User: A leucine sits at the heart of a mostly helical site on competence protein ComFB, ringed by the side chains of an antibody Fv.

The target is MKSKLHNYIEDLIWEHIEEELKLWKDICICDQCRLNIAAHVLNHTKPRYYATQNGYSHYVHDSQSGEQLVADVTLGITAAIRVVAKSPNHDSTLGSE

The starting antibody is VH: DVKLVESGGGLVKLGGSLKLSCAASGFTFSDYVMSWVRQTPEKRLELVATIGRLGDFSYHPDTMKGRFTISRDNAKNTLYLQMSSLKSEDTALYYCARWSDSAFGGLGYWGQGTTLTVSS VL: DVVMTQTPLSLPVSLGDPASISCRSSQSIDDSRGIKYLHWYLQKPGQSPKLLIYKTSNRASGVPDKFSGSGSGTDFTLKISRVEAEDQGVYFCSQFYSPRTTFGGGTKLEIK

Here is the predicted structure of the unmutated complex.
């Protein structure tokens, strides 16, 4: 059940985060920092949940609203990188690099 | 018609503060990402800050770090730039700009700008 | 940051002649799908900048088809097929690959 509920914002984060990270120098890009970036964006964005292919297709094919949503998510990733890179949180109990 | 009108510029002493405003009309303000861009006396263009549609996310270059804060009030259709610790290199014409309809398709609309002059 | 370098800085052109302006980025600005976030603006004397070409080759609304853009990776070109007096001004390129937008130094086009 848990793996069948999705947030379209999370899908967009994973689609775009690597391109955004390429533009930064001298920052930690370990898996934990990627997760912290994604969590920061998700906590500051209105969610777009779906559980069916129809729901997914709705978000993907909404061209006008979708373009501005991609812009928001990418801006969110950039803002989150700045926050996480300034104070990396490599929790030893979670096994970060 | 999309219209962006900046205001609040003027003459400010080194280390001073000033808040710029941009009144927007002719479009649904809350649907668009907004930016401030400045033009130096040498005519170079520099991004100052960008803010997301709901004001949740913002970005500014490191050169503006800690001195400038972008904000918006969607109920008033107004974009703001709070500036502090002003330096002589902040002297410029400050433009309000709306992102285009296409994601990352550039700054589709620009205001006339408002001038900030920083003097000693 | 991505540094944008424009050449020439000054471009005197005879009325009716073609013009070409080059923009080079310090790193590739193509995304993983090959979309190129390189834009051109024209700032006419006494006016604010106006979007001319977006995503390398798309004309903004109301822009005549004498303006065309091309390029990929780090090398981009704006072409004007026949220069007229109203085309005078400063042309800026800009990368908008992410919210970390940067601009070229500008190319001043004048009728000689």
């Amino acid at each position: 059940m848990k793996s069948k509920l999705h947030n379209y914002i999370e899908d967009l984060i994973w689609e775009h985060i690597e391109e955004e990270l390429k533009l930064w120098k001298d920052i930690c890009i370990c898996d934990q920092c990627r997760l912290n970036i994604a969590a920061h964006v998700l906590n500051h964005t209105k969610p777009r949940y779906y559980a069916t292919q129809n729901g997914y297709s709705h978000y993907v094919h909404d061209s006008q609203s979708g373009e501005q949503l991609v812009a928001d998510v990418t801006l969110g990733i950039t803002a989150a990188i700045r926050v996480v890179a300034k104070s990396p949180n490599h929790d030893s109990t979670l096994g970060s690099e | 018609d999309v219209k962006l009108v900046e205001s609040g510029g003027g003459l400010v002493k080194l280390g001073g503060s000033l808040k710029l405003s941009c009144a927007a009309s002719g479009f649904t303000f809350s649907d668009y990402v907004m930016s401030w861009v400045r033009q130096t006396p040498e005519k170079r263009l520099e991004l100052v800050a960008t803010i997301g549609r709901l004001g949740d996310f913002s970005y500014h270059p490191d050169t503006m770090k800690g001195r400038f804060t972008i904000s918006r009030d969607n109920a008033k259709n107004t974009l703001y730039l709070q500036m502090s610790s002003l330096k002589s290199e902040d002297t410029a014409l400050y433009y309000c700009a709306r992102w285009s309809d296409s994601a990352f398709g550039g700054l589709g609309y620009w205001g006339q700008g408002t001038t900030l002059t920083v003097s000693s | 940051d991505v540094v944008m370098t424009q050449t020439p800085l000054s471009l005197p052109v005879s009325l009716g002649d073609p013009a070409s302006i080059s923009c080079r980025s310090s790193q590739s600005i193509d995304d993983s799908r090959g979309i190129k976030y390189l834009h051109w603006y024209l700032q006419k004397p006494g006016q604010s900048p106006k979007l001319l070409i977006y995503k390398t080759s798309n004309r903004a609304s109301g822009v005549p088809d004498k303006f065309s853009g091309s390029g990929s990776g780090t090398d981009f070109t704006l072409k004007i097929s026949r220069v007229e007096a109203e085309d005078q001004g400063v042309y800026f390129c800009s990368q908008f690959y992410s919210p970390r937008t940067t601009f070229g130094g500008g190319t001043k086009l004048e009728i000689k």

How should I read its mutants?

Expert: All structures and effects here are computed, with each effect resting on a prediction model's assessment of the interface. Numbering is sequential along each chain. Antibody residues are marked heavy or light; the rest, including that leucine, Leu75, belong to the target.

User: What does heavy D31S/Y32V/D56Y/S100V do? Heavy Asp31 and Tyr32 graze Gln68, heavy Asp56 grazes His44, and heavy Ser100 makes a backbone hydrogen bond with Gln68.

Expert: It is predicted to impair binding. No reliable pose emerges, so the cause is unclear.

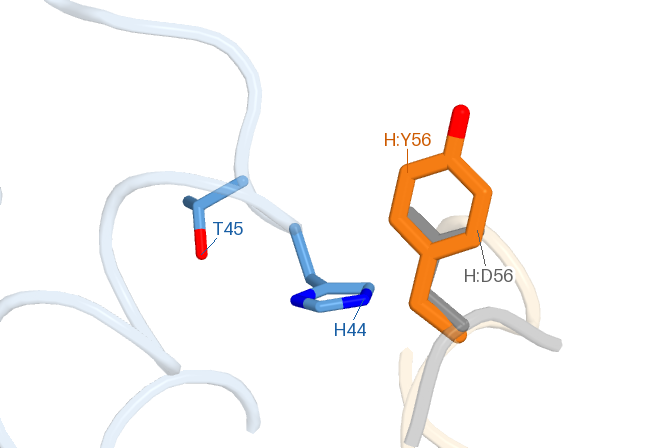
Heavy D56Y is shown near His44 and Thr45, with the old side chain gray, the new orange and target residues blue. The close-ups each come from a single predicted structure, whose polar contacts are dashed; the description keeps to bonds found in a majority of the models.

User: And heavy V33I with light Y97R? Heavy Val33 skims Gln68, Ala71, Asp72 and Leu75; light Tyr97 hydrogen-bonds to Glu19 and rests on Leu23.

Expert: This mutant is predicted to improve binding and becomes the current lead. Heavy Ile33 packs against Ala71 and Asp72, while light Arg97 keeps Leu23 and forms a salt bridge with Glu19. Fuller packing and charge pairing may both contribute.

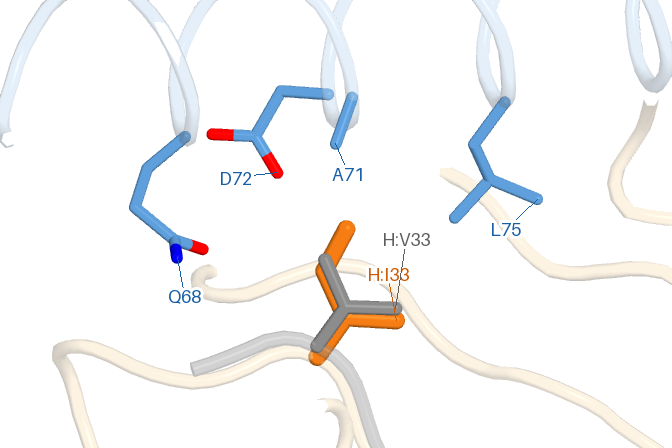
Heavy V33I is shown with Gln68, Ala71, Asp72 and Leu75.

User: What about heavy D101E/F104N with light F96Y? Heavy Asp101 has a backbone hydrogen bond with Gln68, heavy Phe104 lies against Ala71 and Thr74, and light Phe96 has no lasting contact.

Expert: Predicted binding is essentially unchanged, so the current lead stays. Heavy Asn104 hydrogen-bonds to Glu67 and light Lys55 pairs with it, but heavy Glu101 only brushes Gln68, and packing on Val41 and Thr78 disappears. Gains and losses may cancel.

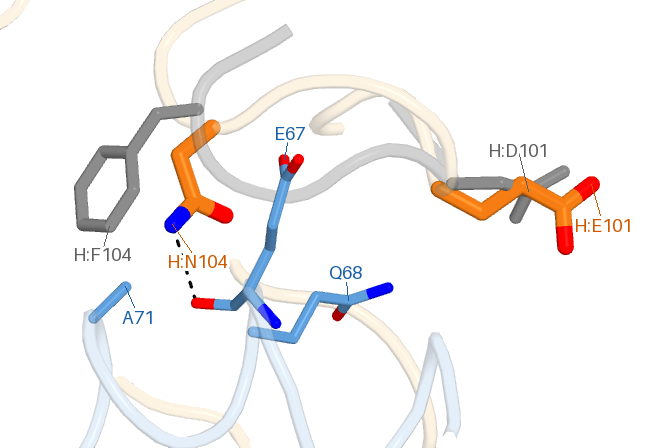
Heavy F104N/D101E is shown with Glu67, Gln68 and Ala71, the old binder overlaid on the new pose.

User: Heavy A103K with light P99Y? Heavy Ala103 meets Glu67 through packing and a backbone hydrogen bond; light Pro99 covers Thr74, Leu75 and Thr78.

Expert: The pair is predicted to impair binding. Heavy Lys103 reaches Val70 without forming a salt bridge to Glu67. Light Tyr99 bonds to Ala71's backbone but gives up Thr78. Heavy-chain packing on Ala71, Asp72 and Ala79 also recedes, suggesting the added bulk shifts the fit.

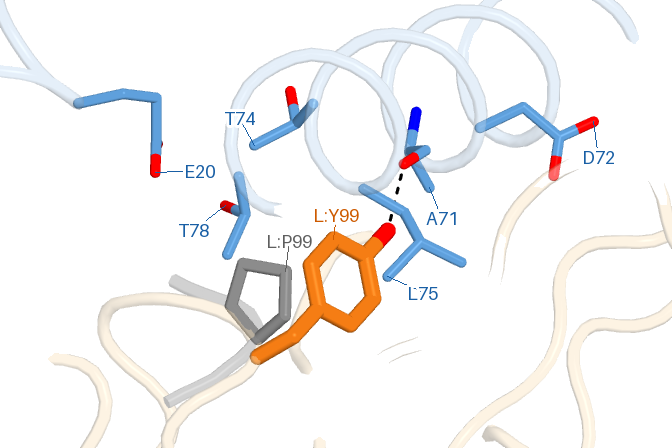
Light P99Y is shown with Ala71, Thr74, Leu75 and Thr78.

User: How does heavy D56V/W99Y/F104N fare? Heavy Asp56 grazes His44, heavy Trp99 rests on Ala71, and heavy Phe104 on Ala71 and Thr74.

Expert: It is predicted to improve binding and takes over as the current lead. Heavy Val56 packs on His44, while heavy Tyr99 and Asn104 make little contact. Heavy Tyr32 and Ile33 gain contacts with Gln68. Valine may suit the histidine ring, and smaller side chains may let the loops resettle.

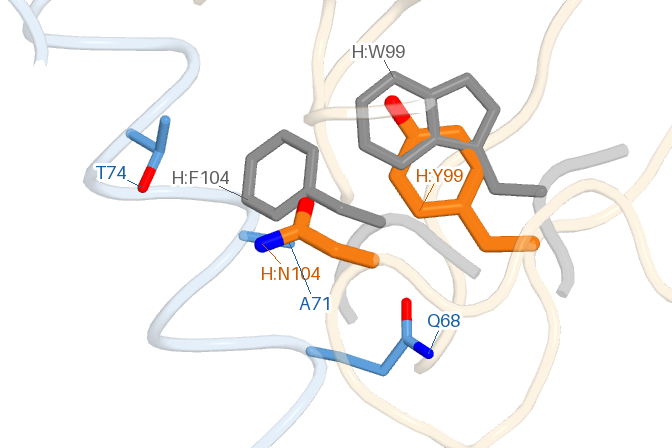
Heavy F104N/W99Y is shown with Gln68, Ala71 and Thr74.

User: And heavy G52N/S58M? Both old residues skim Leu75, with heavy Gly52 also near Asp72 and heavy Ser58 near Ala79.

Expert: These are predicted to impair binding. Heavy Asn52 packs on Leu75, heavy Met58 remains peripheral, and light Arg33 pairs with Glu15. Those contacts don't explain the decline, though the loop may need glycine's flexibility.

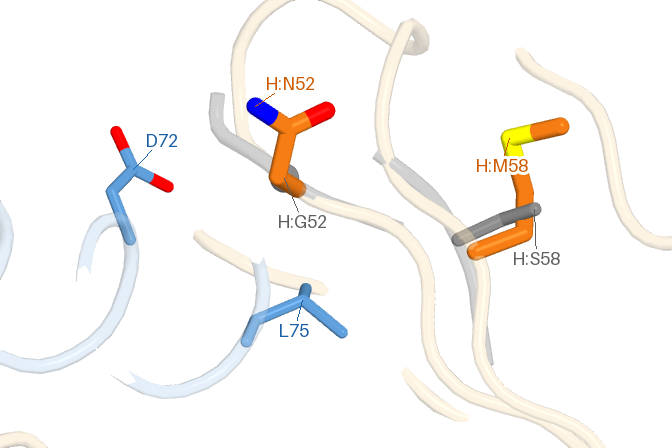
Heavy G52N/S58M is shown with Asp72 and Leu75.

User: What of heavy F57W/Y99L/S102D with light R100K? Heavy Phe57 nestles among Val41, His44, Thr45, Leu75 and Gly76. Heavy Tyr99 brushes Gln68 and Ala71, heavy Ser102 brushes Glu67, and light Arg100 pairs with Glu20 and touches Leu23.

Expert: This mutant is predicted to impair binding severely, and it lacks a dependable pose. Tryptophan might overfill the phenylalanine's niche, or aspartate might repel Glu67.

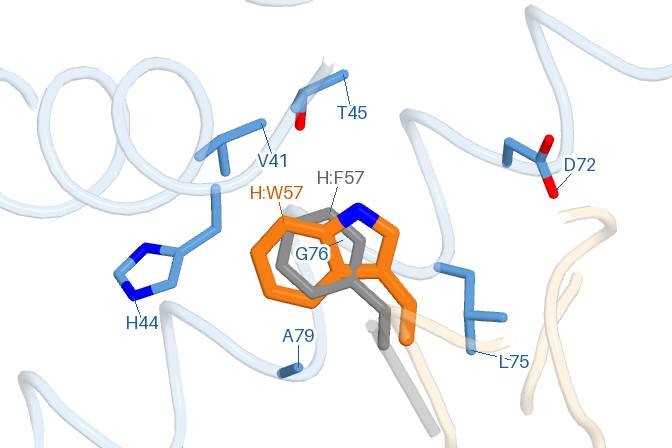
Heavy F57W is shown with Val41, His44, Thr45, Leu75 and Gly76.

User: And heavy F57V/S100N with light S98Y/R100I? Heavy Phe57 and light Arg100 sit as before, heavy Ser100 has its backbone bond with Gln68, and light Ser98 skims Ala71 and Thr74.

Expert: The set is predicted to impair binding greatly, with no trustworthy pose. Valine could underfill the niche, and isoleucine cannot pair with Glu20, but neither is tested alone.

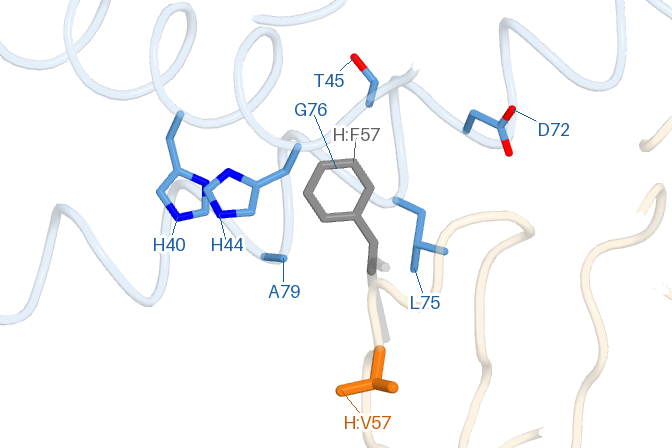
Heavy F57V is shown with His44, Thr45, Leu75 and Gly76.

User: Heavy T50F/S58F with light S98D? Heavy Thr50 and Ser58 graze Leu75, the latter also Ala79, and light Ser98 grazes Ala71 and Thr74.

Expert: Together they are predicted to impair binding sharply. The pose is uncertain, so crowding around Leu75 by the new rings is only a guess.

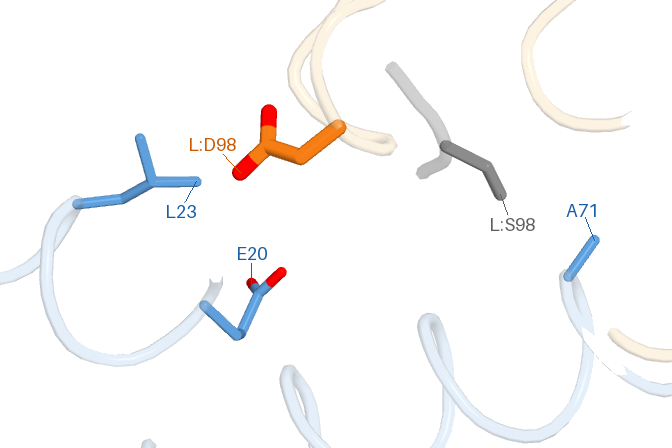
Light S98D is shown with Glu20, Leu23 and Ala71, overlaid on the earlier design's pose.

User: What does heavy Y32D/Y99V/D101E do? Heavy Tyr32 hydrogen-bonds to Gln64 and leans on Gln68. Heavy Tyr99 skims Gln68 and Ala71, and heavy Asp101 skims Gln64, Glu67 and Gln68.

Expert: It is predicted to impair binding heavily. The new residues merely brush Gln68, and heavy Ile33 loses its backbone bond there. Removing the aromatic rings probably loosens this patch.

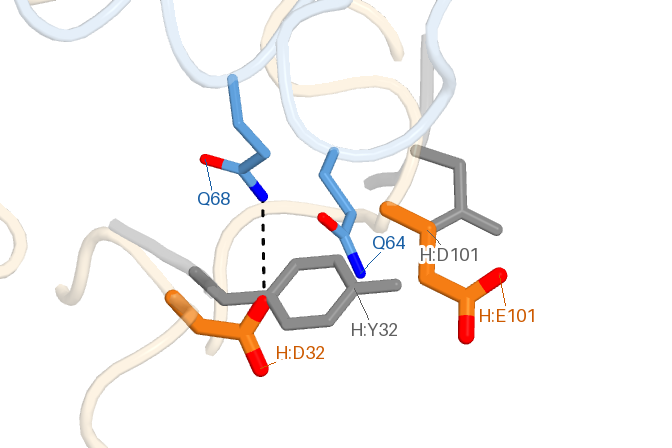
Heavy Y32D/D101E is shown with Gln64 and Gln68.

User: And heavy D101E with light D31N/Y37P/F96Y? Heavy Asp101 skims that same patch, light Asp31 grazes Glu19, and light Tyr37 and Phe96 have no stable contacts.

Expert: This combination is predicted to improve binding and becomes the current lead. The new residues hardly meet the target, but heavy Asp31 and Ile33 gain contacts with Gln68, and heavy Thr50 with Leu75, while heavy Tyr32 and Ser100 lose theirs with Gln68. The benefit looks indirect, perhaps helped by removing an acid near Glu19.

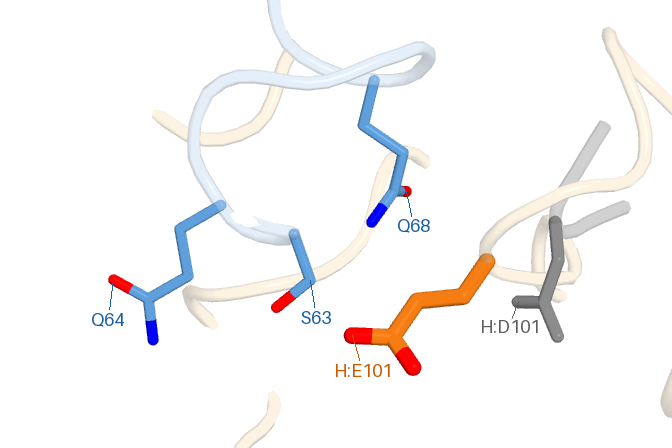
Heavy D101E is shown with Ser63, Gln64 and Gln68.

User: How about heavy V56D with light Y96L/S98I? Heavy Val56 rests on His44, light Tyr96 brushes Ala71, and light Ser98 now hydrogen-bonds to Thr74.

Expert: They are predicted to impair binding substantially. Heavy Asp56 only grazes His44 and Thr45, light Leu96 loses contact, and light Ile98 packs on Ala71 instead. Losing the histidine packing and the serine's hydroxyl could both matter.

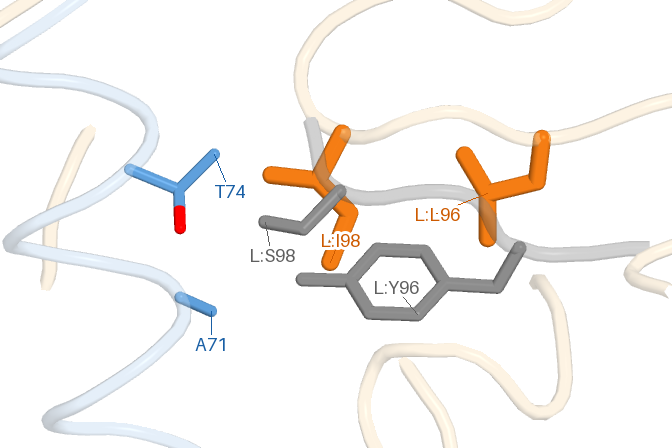
Light S98I/Y96L is shown with Ala71 and Thr74.

User: Heavy A103I with light S98R? Heavy Ala103 has a backbone bond with Glu67, and light Ser98 bonds to Thr74.

Expert: This pair is predicted to impair binding strongly. Both new side chains press on Ala71, the Thr74 hydrogen bond goes, and heavy Asp31 and Ile33 lose contacts with Gln68. The bulk may push the antibody out of position.

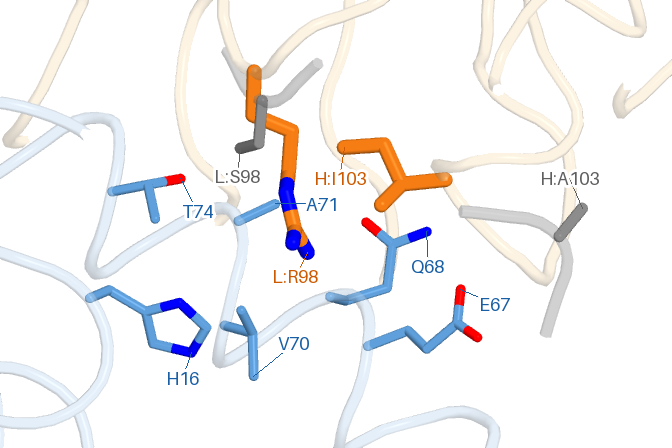
Light S98R and heavy A103I are shown with Glu67, Ala71 and Thr74.

User: What about heavy G52T/R53Y/S58Y with light S32L? Heavy Arg53, though near the like-charged Arg48, forms a salt bridge with Asp72, packs on Gln68 and bonds to Gln64's backbone. Heavy Gly52 and Ser58 skim Leu75; light Ser32 skims Glu15 and His16.

Expert: It is predicted to impair binding drastically, and no credible pose results. Tyrosine cannot replace the salt bridge, which is one plausible cause.

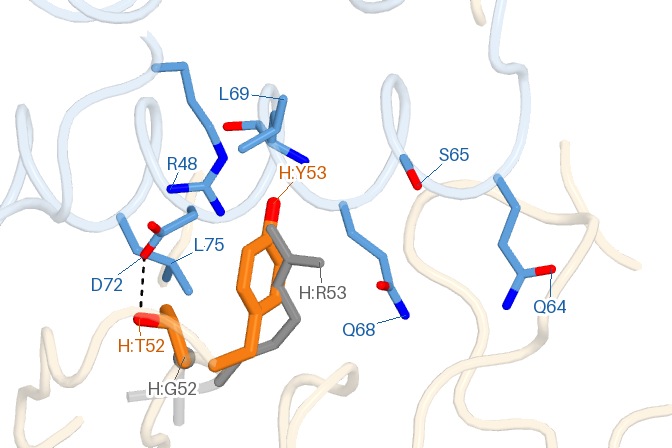
Heavy R53Y/G52T is shown with Arg48, Gln64, Gln68, Asp72 and Leu75.

User: And heavy G52F/L54Q with light R33K? Heavy Gly52 grazes Asp72 and Leu75, heavy Leu54 lies along Lys46, and light Arg33 pairs with Glu15.

Expert: This mutant is predicted to impair binding steeply, leaving the pose unresolved. Every replacement of heavy Gly52 accompanies a decline, hinting at limited room, though other substitutions always come with it.

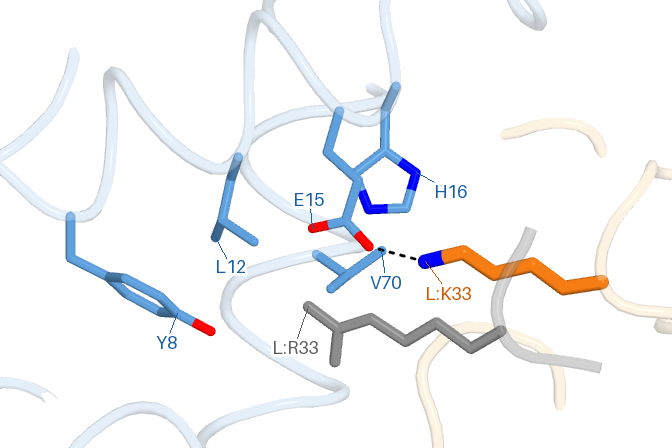
Light R33K is shown with Tyr8, Leu12, Glu15 and His16.

User: What does heavy V56D/Y99W/N104F with light R97Y do? Heavy Val56 rests on His44, heavy Tyr99 skims Gln68 and Ala71, heavy Asn104 now engages Glu67, and light Arg97 pairs with Glu19.

Expert: Restoring these starting residues is predicted to impair binding markedly. Heavy Phe104 finds His16 and Thr74, and light Tyr97 finds Leu23, but heavy Trp99 has no lasting contact. The Glu19 salt bridge and His44 packing vanish, which likely contributes.

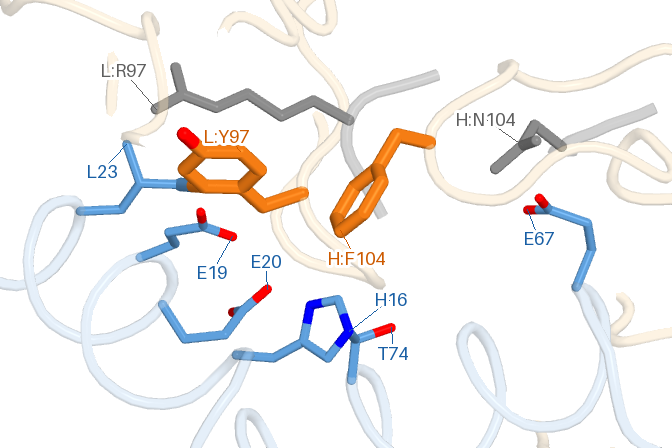
Light R97Y and heavy N104F are shown with His16, Glu19, Leu23, Glu67 and Thr74.

User: Which design is best overall, and what does this target want?

Expert: The best carries heavy V33I/D56V/W99Y/D101E/F104N and light D31N/Y37P/F96Y/Y97R. It has a confidently modelled interface and is predicted to bind far better than the start.

Its sequence is VH: DVKLVESGGGLVKLGGSLKLSCAASGFTFSDYIMSWVRQTPEKRLELVATIGRLGVFSYHPDTMKGRFTISRDNAKNTLYLQMSSLKSEDTALYYCARYSESANGGLGYWGQGTTLTVSS VL: DVVMTQTPLSLPVSLGDPASISCRSSQSIDNSRGIKPLHWYLQKPGQSPKLLIYKTSNRASGVPDKFSGSGSGTDFTLKISRVEAEDQGVYFCSQYRSPRTTFGGGTKLEIK

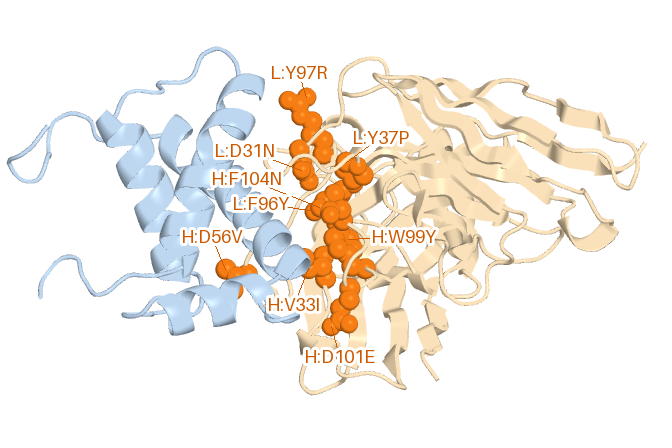
The final complex is shown with the target pale blue, the binder pale orange and the changed side chains as orange spheres.

The predictions favor arginines facing the target's acids: light Arg33, Arg97 and Arg100 at Glu15, Glu19 and Glu20, and heavy Arg53 at Asp72. They favor nonpolar packing from heavy Phe57 between His44 and Leu75, heavy Val56 on His44, and heavy Ile33 on Gln68 and Ala71. Compact polar residues suit heavy 104 at Glu67 and light 98 at Thr74.

They disfavor bulk at heavy 50, 52, 58 and 103 or light 98 and 99, resizing heavy Phe57, and giving up the salt bridges. Since substitutions always come in groups, each preference remains an inference.